The target is the head decoration protein from Veillonella.

Target sequence: MAKYFNESELSYKTLLAGTQQPVVTDVVKITPGEYVLGTLLANDGSGNFAPVASADSALGAVLLQDTTADDKKVLVAYTGEFLISGVICSDKKGPSDALVEAAKSVNIYFRKQSNKEVK

Starting antibody Fv, numbered sequentially along each chain: VH: EVQLLESGGGLVQPGGSLRLSCAASGFPFESNHMSWVRQAPGKGLEWVSSITGMVGDTYYADSVKGRFTISRDNSKNTLYLQMNSLRAEDTAVYYCARLDGPASPYYDNSPVWGQGTTVTVSS VL: QAVLTQPASLSASPGASASLTCTLRSGISVGSKYIYWYQQKPGSPPQYLLRYKSDSDKQQGSGVPSRFSGSKDASANAGILLISGLQSEDEADYYCMISHDGSRVFGGGTKLTVL

Backbone model:
């Protein structure tokens, strides 16, 4: 498994629910807005990511940092295992069952609790 | 509880250098944009520099470009400002701040200011 | 031309309301900006009050009384901090701030006097 982050003390590690799925990260373009760490995102088809609503049918990433409306590039995770209590949609809700199921097709998994100690 | 504590201020001659530090605690430091803001005696607030969270992009006010360098050490939860070629007009209280960003359901992510550290540039 | 313009001073009586304006220069629309407001009392660092983009996208700072509120006047291209039911402890300097092109920009500040 390739290491994508060398930082053992990253703040976003509180979102991680386990290490069974690798966390693949990237720096991506984001639509303007103030979004919190753990916001669920989808690619809008033009290369920009934007928050998804809890009832949407697809997602592509999990936001790994807070944003200001002036941020153009942000760190995301394309894959991994995340605490469902640590993620949020544009409507301030957690993902619907349908969105949770859709996330699996892109190797994003949501757990109710950590499967091992997250450091 | 969120805390920001500045250090490294002092008296320095024109042309000198200082390095300011800001110890942060109580929030996920590496995920947050951090800023330095200064206030000259009897004057208003002046933004100096910002550094973005994980990406680490840096921004500077025109008055300090080329002389000041903002940096962060996420492993130590510490923000820095290296100030070179100091001038009399750099005399101010320097605040470490988290100026902007979204509300968080997980921790208090409201804007917060440190107590400030005083820099005096005088012959 | 200053990016943000605030009146230098404002006076109002206890119990009245104060409306503090923060005007953006031509070419920067208030509609697209989060307007941040900070209060500063003598000898103290600034403290966050609130931020406002729209009625559906705003935040009150923790412990900030509800008599403080934010709004915008699009025709004046300005952010507004309203303080109702003024109290003597509201006497302070008030700064607005926006994020613009990666920079942060403060207004010159308004000194509010409660007489």
């Amino acid at each position: 498994m390739a290491k994508y982050f060398n930082e053992s003390e990253l703040s976003y590690k509180t979102l991680l629910a386990g290490t069974q799925q690798p966390v693949v990260t990237d720096v991506v373009k984001i639509t303007p807005g103030e979004y919190v760490l753990g916001t669920l995102l989808a690619n809008d088809g033009s290369g920009n990511f934007a928050p998804v609503a809890s009832a949407d049918s697809a997602l592509g990433a999990v936001l790994l940092q807070d944003t200001t409306a002036d941020d153009k590039k942000v760190l995301v995770a394309y894959t991994g295992e995340f605490l469902i209590s640590g993620v949020i949609c544009s409507d301030k809700k957690g993902p619907s069952d349908a969105l949770v199921e859709a996330a699996k097709s892109v190797n994003i998994y949501f757990r109710k609790q950590s499967n091992k100690e997250v450091k | 509880e969120v805390q920001l504590l500045e250090s490294g201020g002092g008296l320095v001659q024109p042309g000198g250098s200082l390095r300011l530090s800001c110890a942060a605690s109580g929030f996920p430091f590496e995920s947050n944009h951090m800023s330095w803001v200064r206030q000259a005696p009897g004057k208003g607030l002046e933004w100096v520099s910002s550094i973005t969270g994980m990406v680490g992009d840096t921004y500077y006010a025109d008055s300090v470009k080329g002389r000041f360098t903002i940096s962060r050490d996420n492993s130590k939860n510490t923000l820095y400002l290296q100030m070179n070629s100091l001038r009399a007009e750099d005399t101010a209280v320097y605040y470490c701040a988290r100026l902007d960003g979204p509300a968080s359901p997980y921790y208090d992510n409201s804007p917060v200011w440190g107590q400030g550290t005083t820099v005096t540039v005088s012959s | 031309q200053a990016v943000l313009t605030q009146p230098a001073s404002l006076s109002a009586s206890p119990g009245a309301s104060a409306s503090l304006t923060c005007t953006l220069r031509s070419g920067i629309s208030v509609g697209s900006k989060y307007i941040y407001w900070y209060q500063q009392k003598p000898g103290s660092p600034p403290q966050y009050l609130l931020r406002y983009k729209s009625d559906s996208d705003k935040q009150q700072g923790s412990g900030v009384p509800s008599r403080f509120s934010g709004s915008k006047d699009a025709s004046a291209n300005a952010g507004i901090l309203l303080i109702s039911g003024l109290q003597s402890e509201d006497e302070a300097d008030y700064y607005c701030m926006i994020s613009h092109d990666g920079s942060r920009v403060f207004g010159g500040g308004t000194k509010l006097t409660v007489l």

All structures and changes in binding described here were computed, not measured.

## Step 1: heavy S31V

Heavy Ser31, in CDR-H1, rested against target Gln65 and shared a backbone hydrogen bond with target Asp66. When S31V was modeled, it appeared to impair binding. Valine could not be placed reliably, so a poor fit of its branched side chain is only a guess. The starting sequence remained the working design.

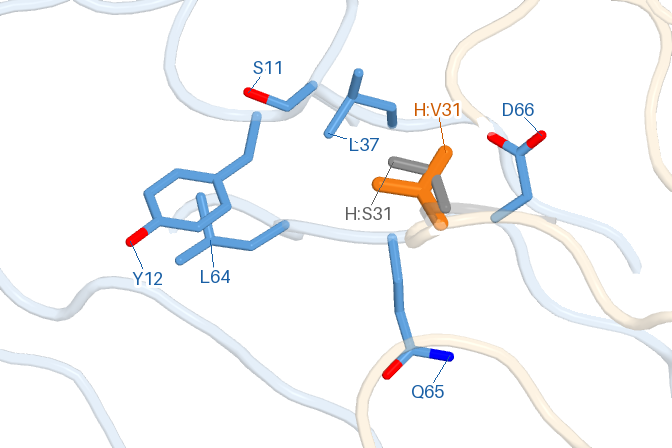
Heavy S31V, with the old side chain gray, the new one orange, and target residues including Leu37, Gln65 and Asp66 blue. In every panel, a dashed line is a polar contact in that particular model; the description keeps to bonds found in a majority of the models.

## Step 2: light R51K

Light Arg51, a framework residue, lay against target Glu34 and formed a salt bridge with it. The predicted outcome for R51K, relative to the working design, was a gain. Lysine kept the salt bridge, and heavy Met54 picked up target Gln65, although heavy-chain contacts with target Val27 and Thr68 lapsed. These shifts did not clearly explain the gain. The substitution was carried forward.

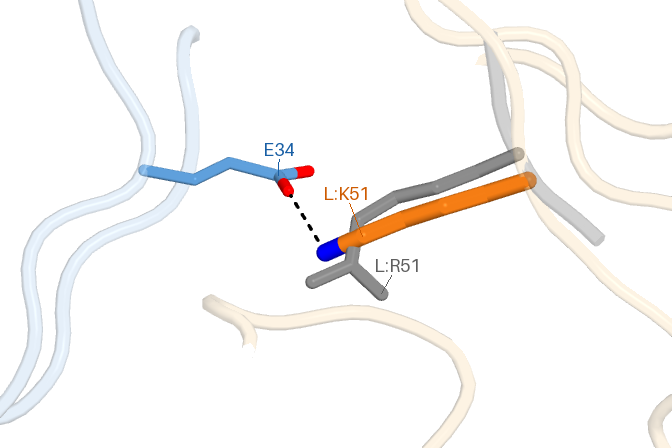
Light R51K beside target Glu34.

## Step 3: heavy N32K + light K51R

Heavy Asn32 in CDR-H1 hydrogen-bonded to target Asp66, while light Lys51 paired with target Glu34. With both substitutions, the Fv was predicted to bind more tightly. Heavy Lys32 formed salt bridges with target Glu9 and Asp66, and the restored light Arg51 held the bridge to Glu34.

Because the reversion left N32K as the only difference from the start, the gain can be assigned to it. A positive charge probably suited this acidic patch better than a neutral amide. This became the working design.

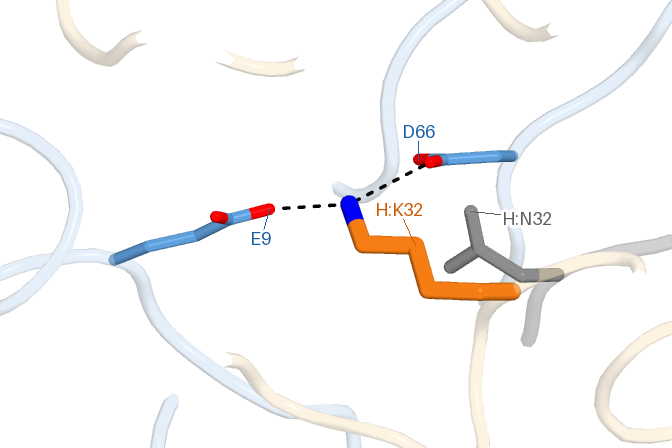
Heavy N32K with target Glu9 and Asp66.

## Step 4: heavy G53A

Heavy Gly53 in CDR-H2 only grazed target Gln65. The G53A change helped predicted binding and was kept. Alanine settled against Gln65, and heavy Tyr106 gained contact with target Gly86. The added methyl group probably filled a small gap, and may also have steadied the loop.

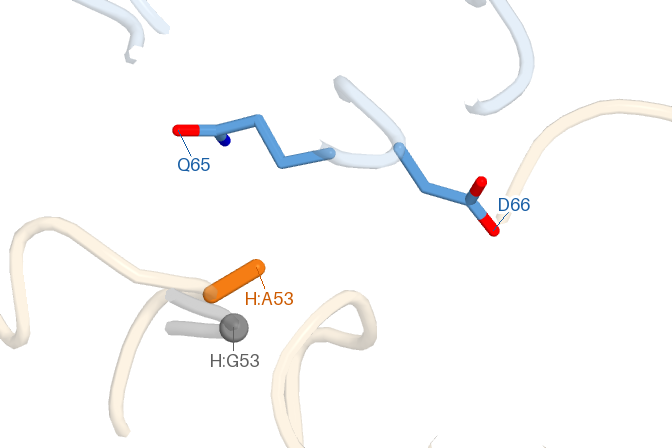
Heavy G53A near target Gln65 and Asp66.

## Step 5: heavy N109Y

Heavy Asn109 in CDR-H3 made a hydrogen bond to target Asp66. Modeling suggested that N109Y weakened binding, and it was dropped. Tyrosine lost that bond and merely brushed target Glu7. Heavy Phe27, Pro28 and Arg98 all gained contacts with Glu7, including a salt bridge from the arginine, but these apparently could not replace a short amide well placed at Asp66.

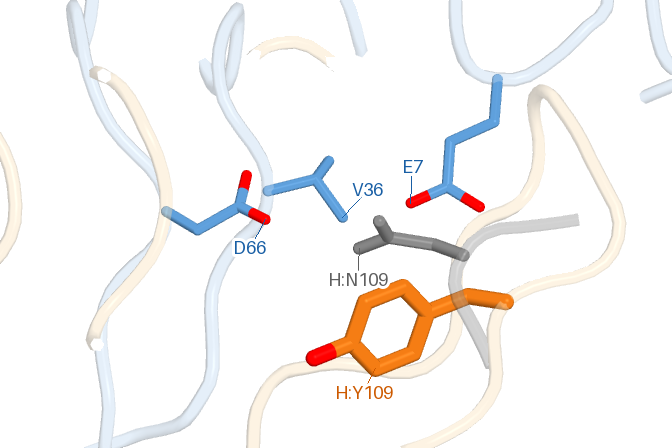
Heavy N109Y with target Glu7, Val36 and Asp66.

## Step 6: heavy P28S

Heavy Pro28 in CDR-H1 leaned on target Ser11. Against the working design, the computed result for P28S was a wash. Serine still touched Ser11 and added a backbone hydrogen bond with target Glu9, suggesting that this contact did not require the proline ring. The working design retained proline.

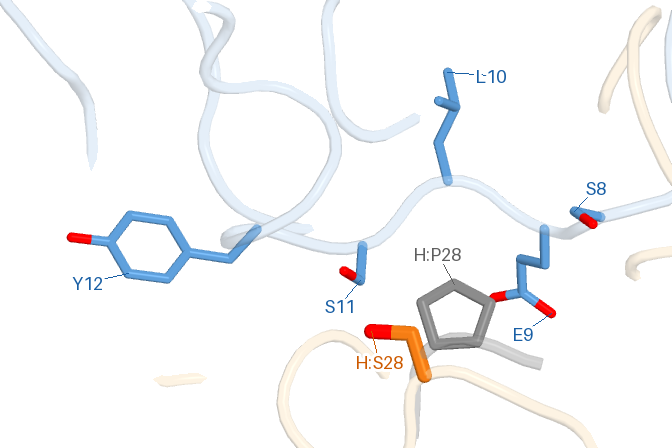
Heavy P28S alongside the target stretch from Ser8 to Tyr12.

## Step 7: heavy N109K

This substitution again replaced heavy Asn109, the hydrogen-bond partner of target Asp66. With lysine there, the Fv was predicted to bind far more loosely. Lysine found no stable partner, and heavy Pro102 also lost touch with Asp66, although some contacts formed elsewhere. Since tyrosine had also fared worse, the position probably depended on asparagine's length and geometry, for which a complementary charge was no substitute. Asparagine stayed.

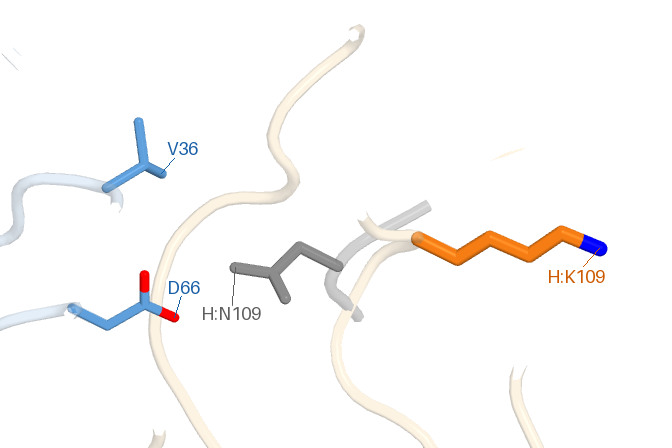
Heavy N109K near target Val36 and Asp66.

## Step 8: heavy A53N

Heavy Ala53, introduced in step 4, sat against target Gln65. The A53N change hurt modeled binding and was not kept. Asparagine preserved the contact and added a hydrogen bond to Gln65, but neighboring heavy Met54 and Val55 lost target Gln65 and Val74, respectively. Alanine thus outranked both a smaller and a larger residue, as would be expected if a methyl group was about all that fitted comfortably.

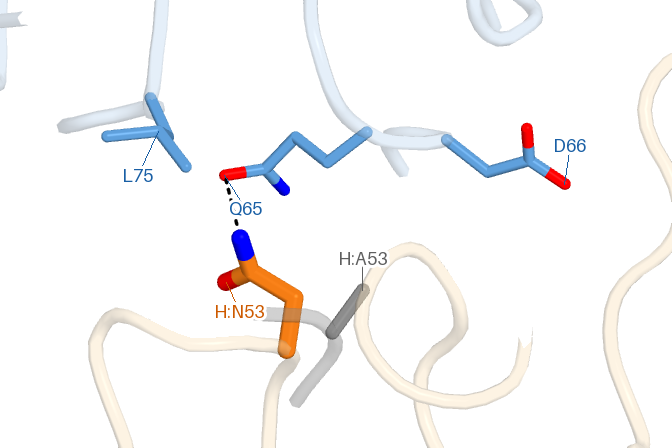
Heavy A53N with target Gln65, Asp66 and Leu75.

## Step 9: heavy S104G

Heavy Ser104 in CDR-H3 made only glancing contact with target Val36. In the model, S104G appeared to impair binding. Glycine was just as peripheral, while heavy Pro105 gained contact with Val36 and heavy Val55 lost target Val74. The contacts offered no clear explanation, though extra loop flexibility may have been costly. Serine was retained.

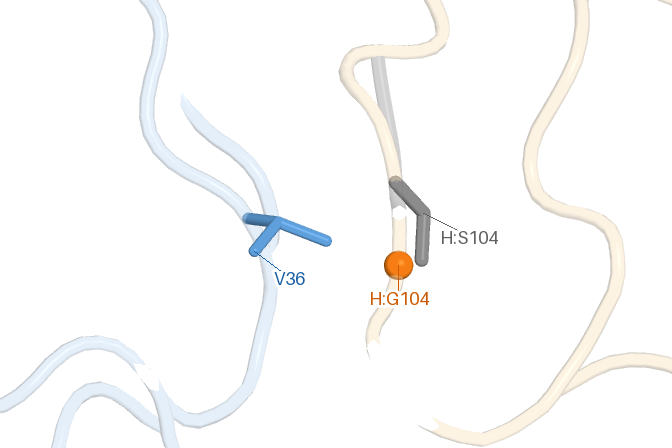
Heavy S104G beside target Val36.

## Step 10: light S99D

Light Ser99 in CDR-L3 hydrogen-bonded to target Asp70. Compared with the working design, S99D gave a large predicted loss. The bond disappeared, and the new carboxylate sat close to that of Asp70, making charge repulsion the likely cause. The substitution was discarded.

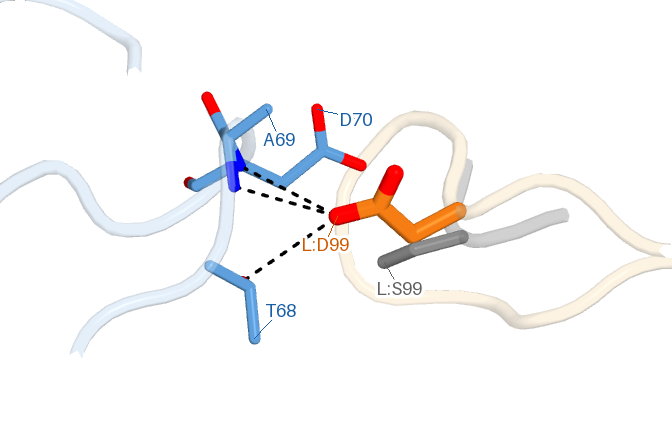
Light S99D with target Thr68, Ala69 and Asp70.

## Step 11: heavy Y107D + light Y34K

Heavy Tyr107 in CDR-H3 touched target Leu10, and light Tyr34 in CDR-L1 lay against target Glu34 and Ala69. This variant was predicted to bind much more weakly, and neither substitution was kept. The positions of both new side chains were uncertain. Trading two aromatic rings for charges plausibly removed useful packing, but the loss could not be assigned to either alone.

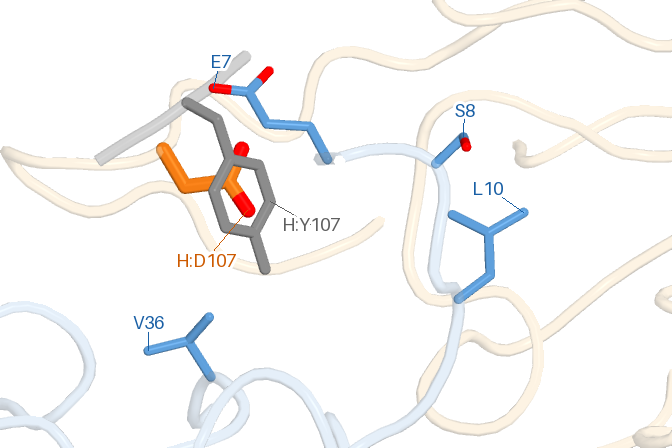
Heavy Y107D with target Glu7, Ser8, Leu10 and Val36.

## Step 12: light S99W

Here light Ser99, with its hydrogen bond to target Asp70, gave way to tryptophan. The change hurt predicted binding badly, so serine stayed. The model settled on no reliable placement for the ring. Taken with S99D, this suggested a site that tolerated neither bulk nor negative charge.

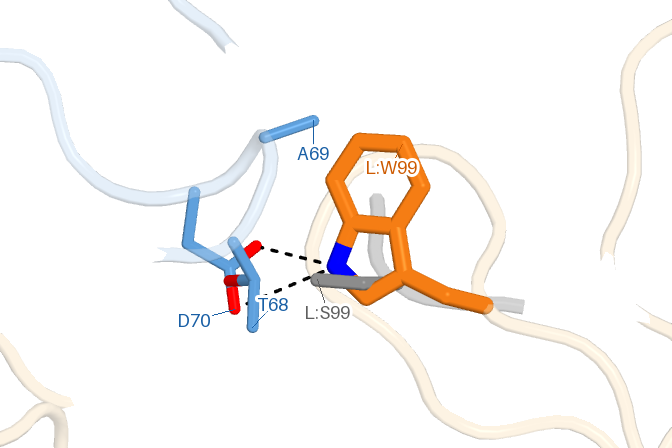
Light S99W near target Thr68, Ala69 and Asp70.

## Step 13: light H100N

Light His100 in CDR-L3 used its backbone to hydrogen-bond with target Asp70. Once modeled, H100N appeared to leave binding essentially unaffected. Asparagine made the same bond, probably because a main-chain interaction depends little on the side chain. The working design kept histidine.

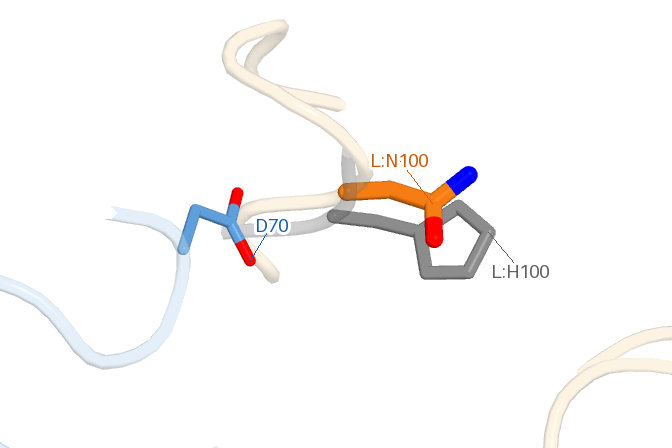
Light H100N beside target Asp70.

## Step 14: heavy D100N

Heavy Asp100 in CDR-H3 lay just within reach of target Thr68. The computed outcome for D100N was a gain over the working design. Asparagine made fuller contact with Thr68 and hydrogen-bonded to target Glu34. Heavy Pro28 and Ser31 also met target Leu37, while a few contacts lapsed, including the bond from light Ser99 to target Asp70.

The amide probably helped by removing a negative charge near Glu34 and supplying a hydrogen-bond donor of almost the same size. It was carried forward.

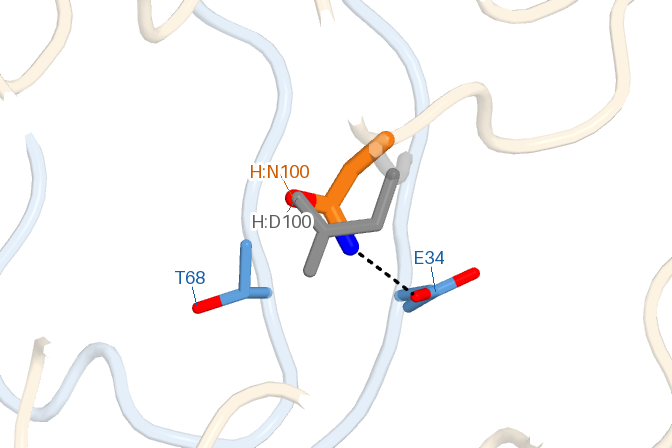
Heavy D100N with target Glu34 and Thr68.

## Step 15: heavy E30H + light G102R

Heavy Glu30 in CDR-H1 contacted target Tyr12, and light Gly102 in CDR-L3 made a backbone hydrogen bond to target Asp70. With this pair, predicted binding was far looser, and the working design was left unchanged. Heavy His30 spread across target Leu10, Ser11 and Tyr12 and bonded to the Tyr12 backbone, while light Arg102 kept the bond to Asp70. The contacts did not explain the loss, and neither substitution was tested alone.

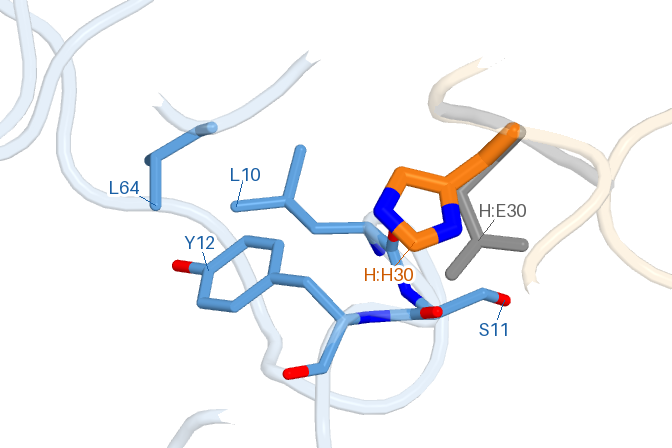
Heavy E30H with target Leu10, Ser11, Tyr12 and Leu64.

## What the predictions favor

The best design of the series was that of step 14, carrying heavy N32K + G53A + D100N with the original light chain. Its predicted binding was far better than that of the start, and its interface was modeled with confidence.

Final sequence: VH: EVQLLESGGGLVQPGGSLRLSCAASGFPFESKHMSWVRQAPGKGLEWVSSITAMVGDTYYADSVKGRFTISRDNSKNTLYLQMNSLRAEDTAVYYCARLNGPASPYYDNSPVWGQGTTVTVSS VL: QAVLTQPASLSASPGASASLTCTLRSGISVGSKYIYWYQQKPGSPPQYLLRYKSDSDKQQGSGVPSRFSGSKDASANAGILLISGLQSEDEADYYCMISHDGSRVFGGGTKLTVL

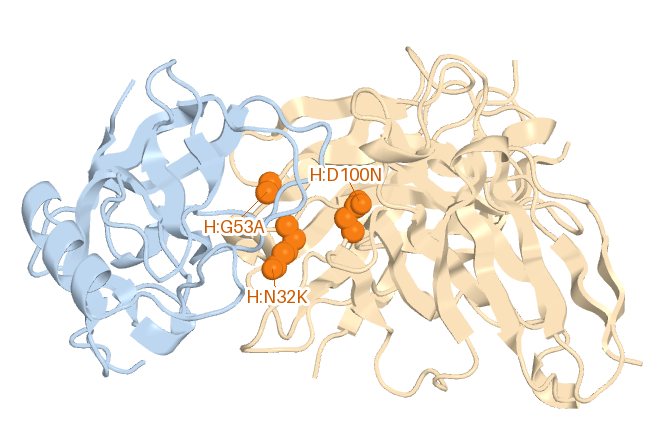
The whole final complex, with the target pale blue, the binder pale orange, and side chains that differ from the start as orange spheres.

The predictions favor well-placed donors and positive charges facing the target's acidic loops. Target Asp66 was best served by lysine at heavy 32 and asparagine at heavy 109. Target Glu34 took asparagine at heavy 100, light Tyr34 and Tyr36, and a basic residue at light 51, where lysine outranked arginine but was never combined with heavy Lys32. Heavy His33 bonded to target Asp71, and the backbone of light residues 100 to 102 held target Asp70.

Around that polar core, the models favor alanine at heavy 53 against target Gln65, and serine at both heavy 104 and light 99. Heavy Met54, Pro102, Pro105 and Tyr106 supplied packing, though none was varied.

The predictions argue against acidic side chains near target Glu34 or Asp70, bulky or long replacements at light 99 or heavy 109, valine at heavy 31, and exchanging heavy Tyr107 and light Tyr34 together for charged residues. They favor fit over simply adding a hydrogen bond or an opposite charge.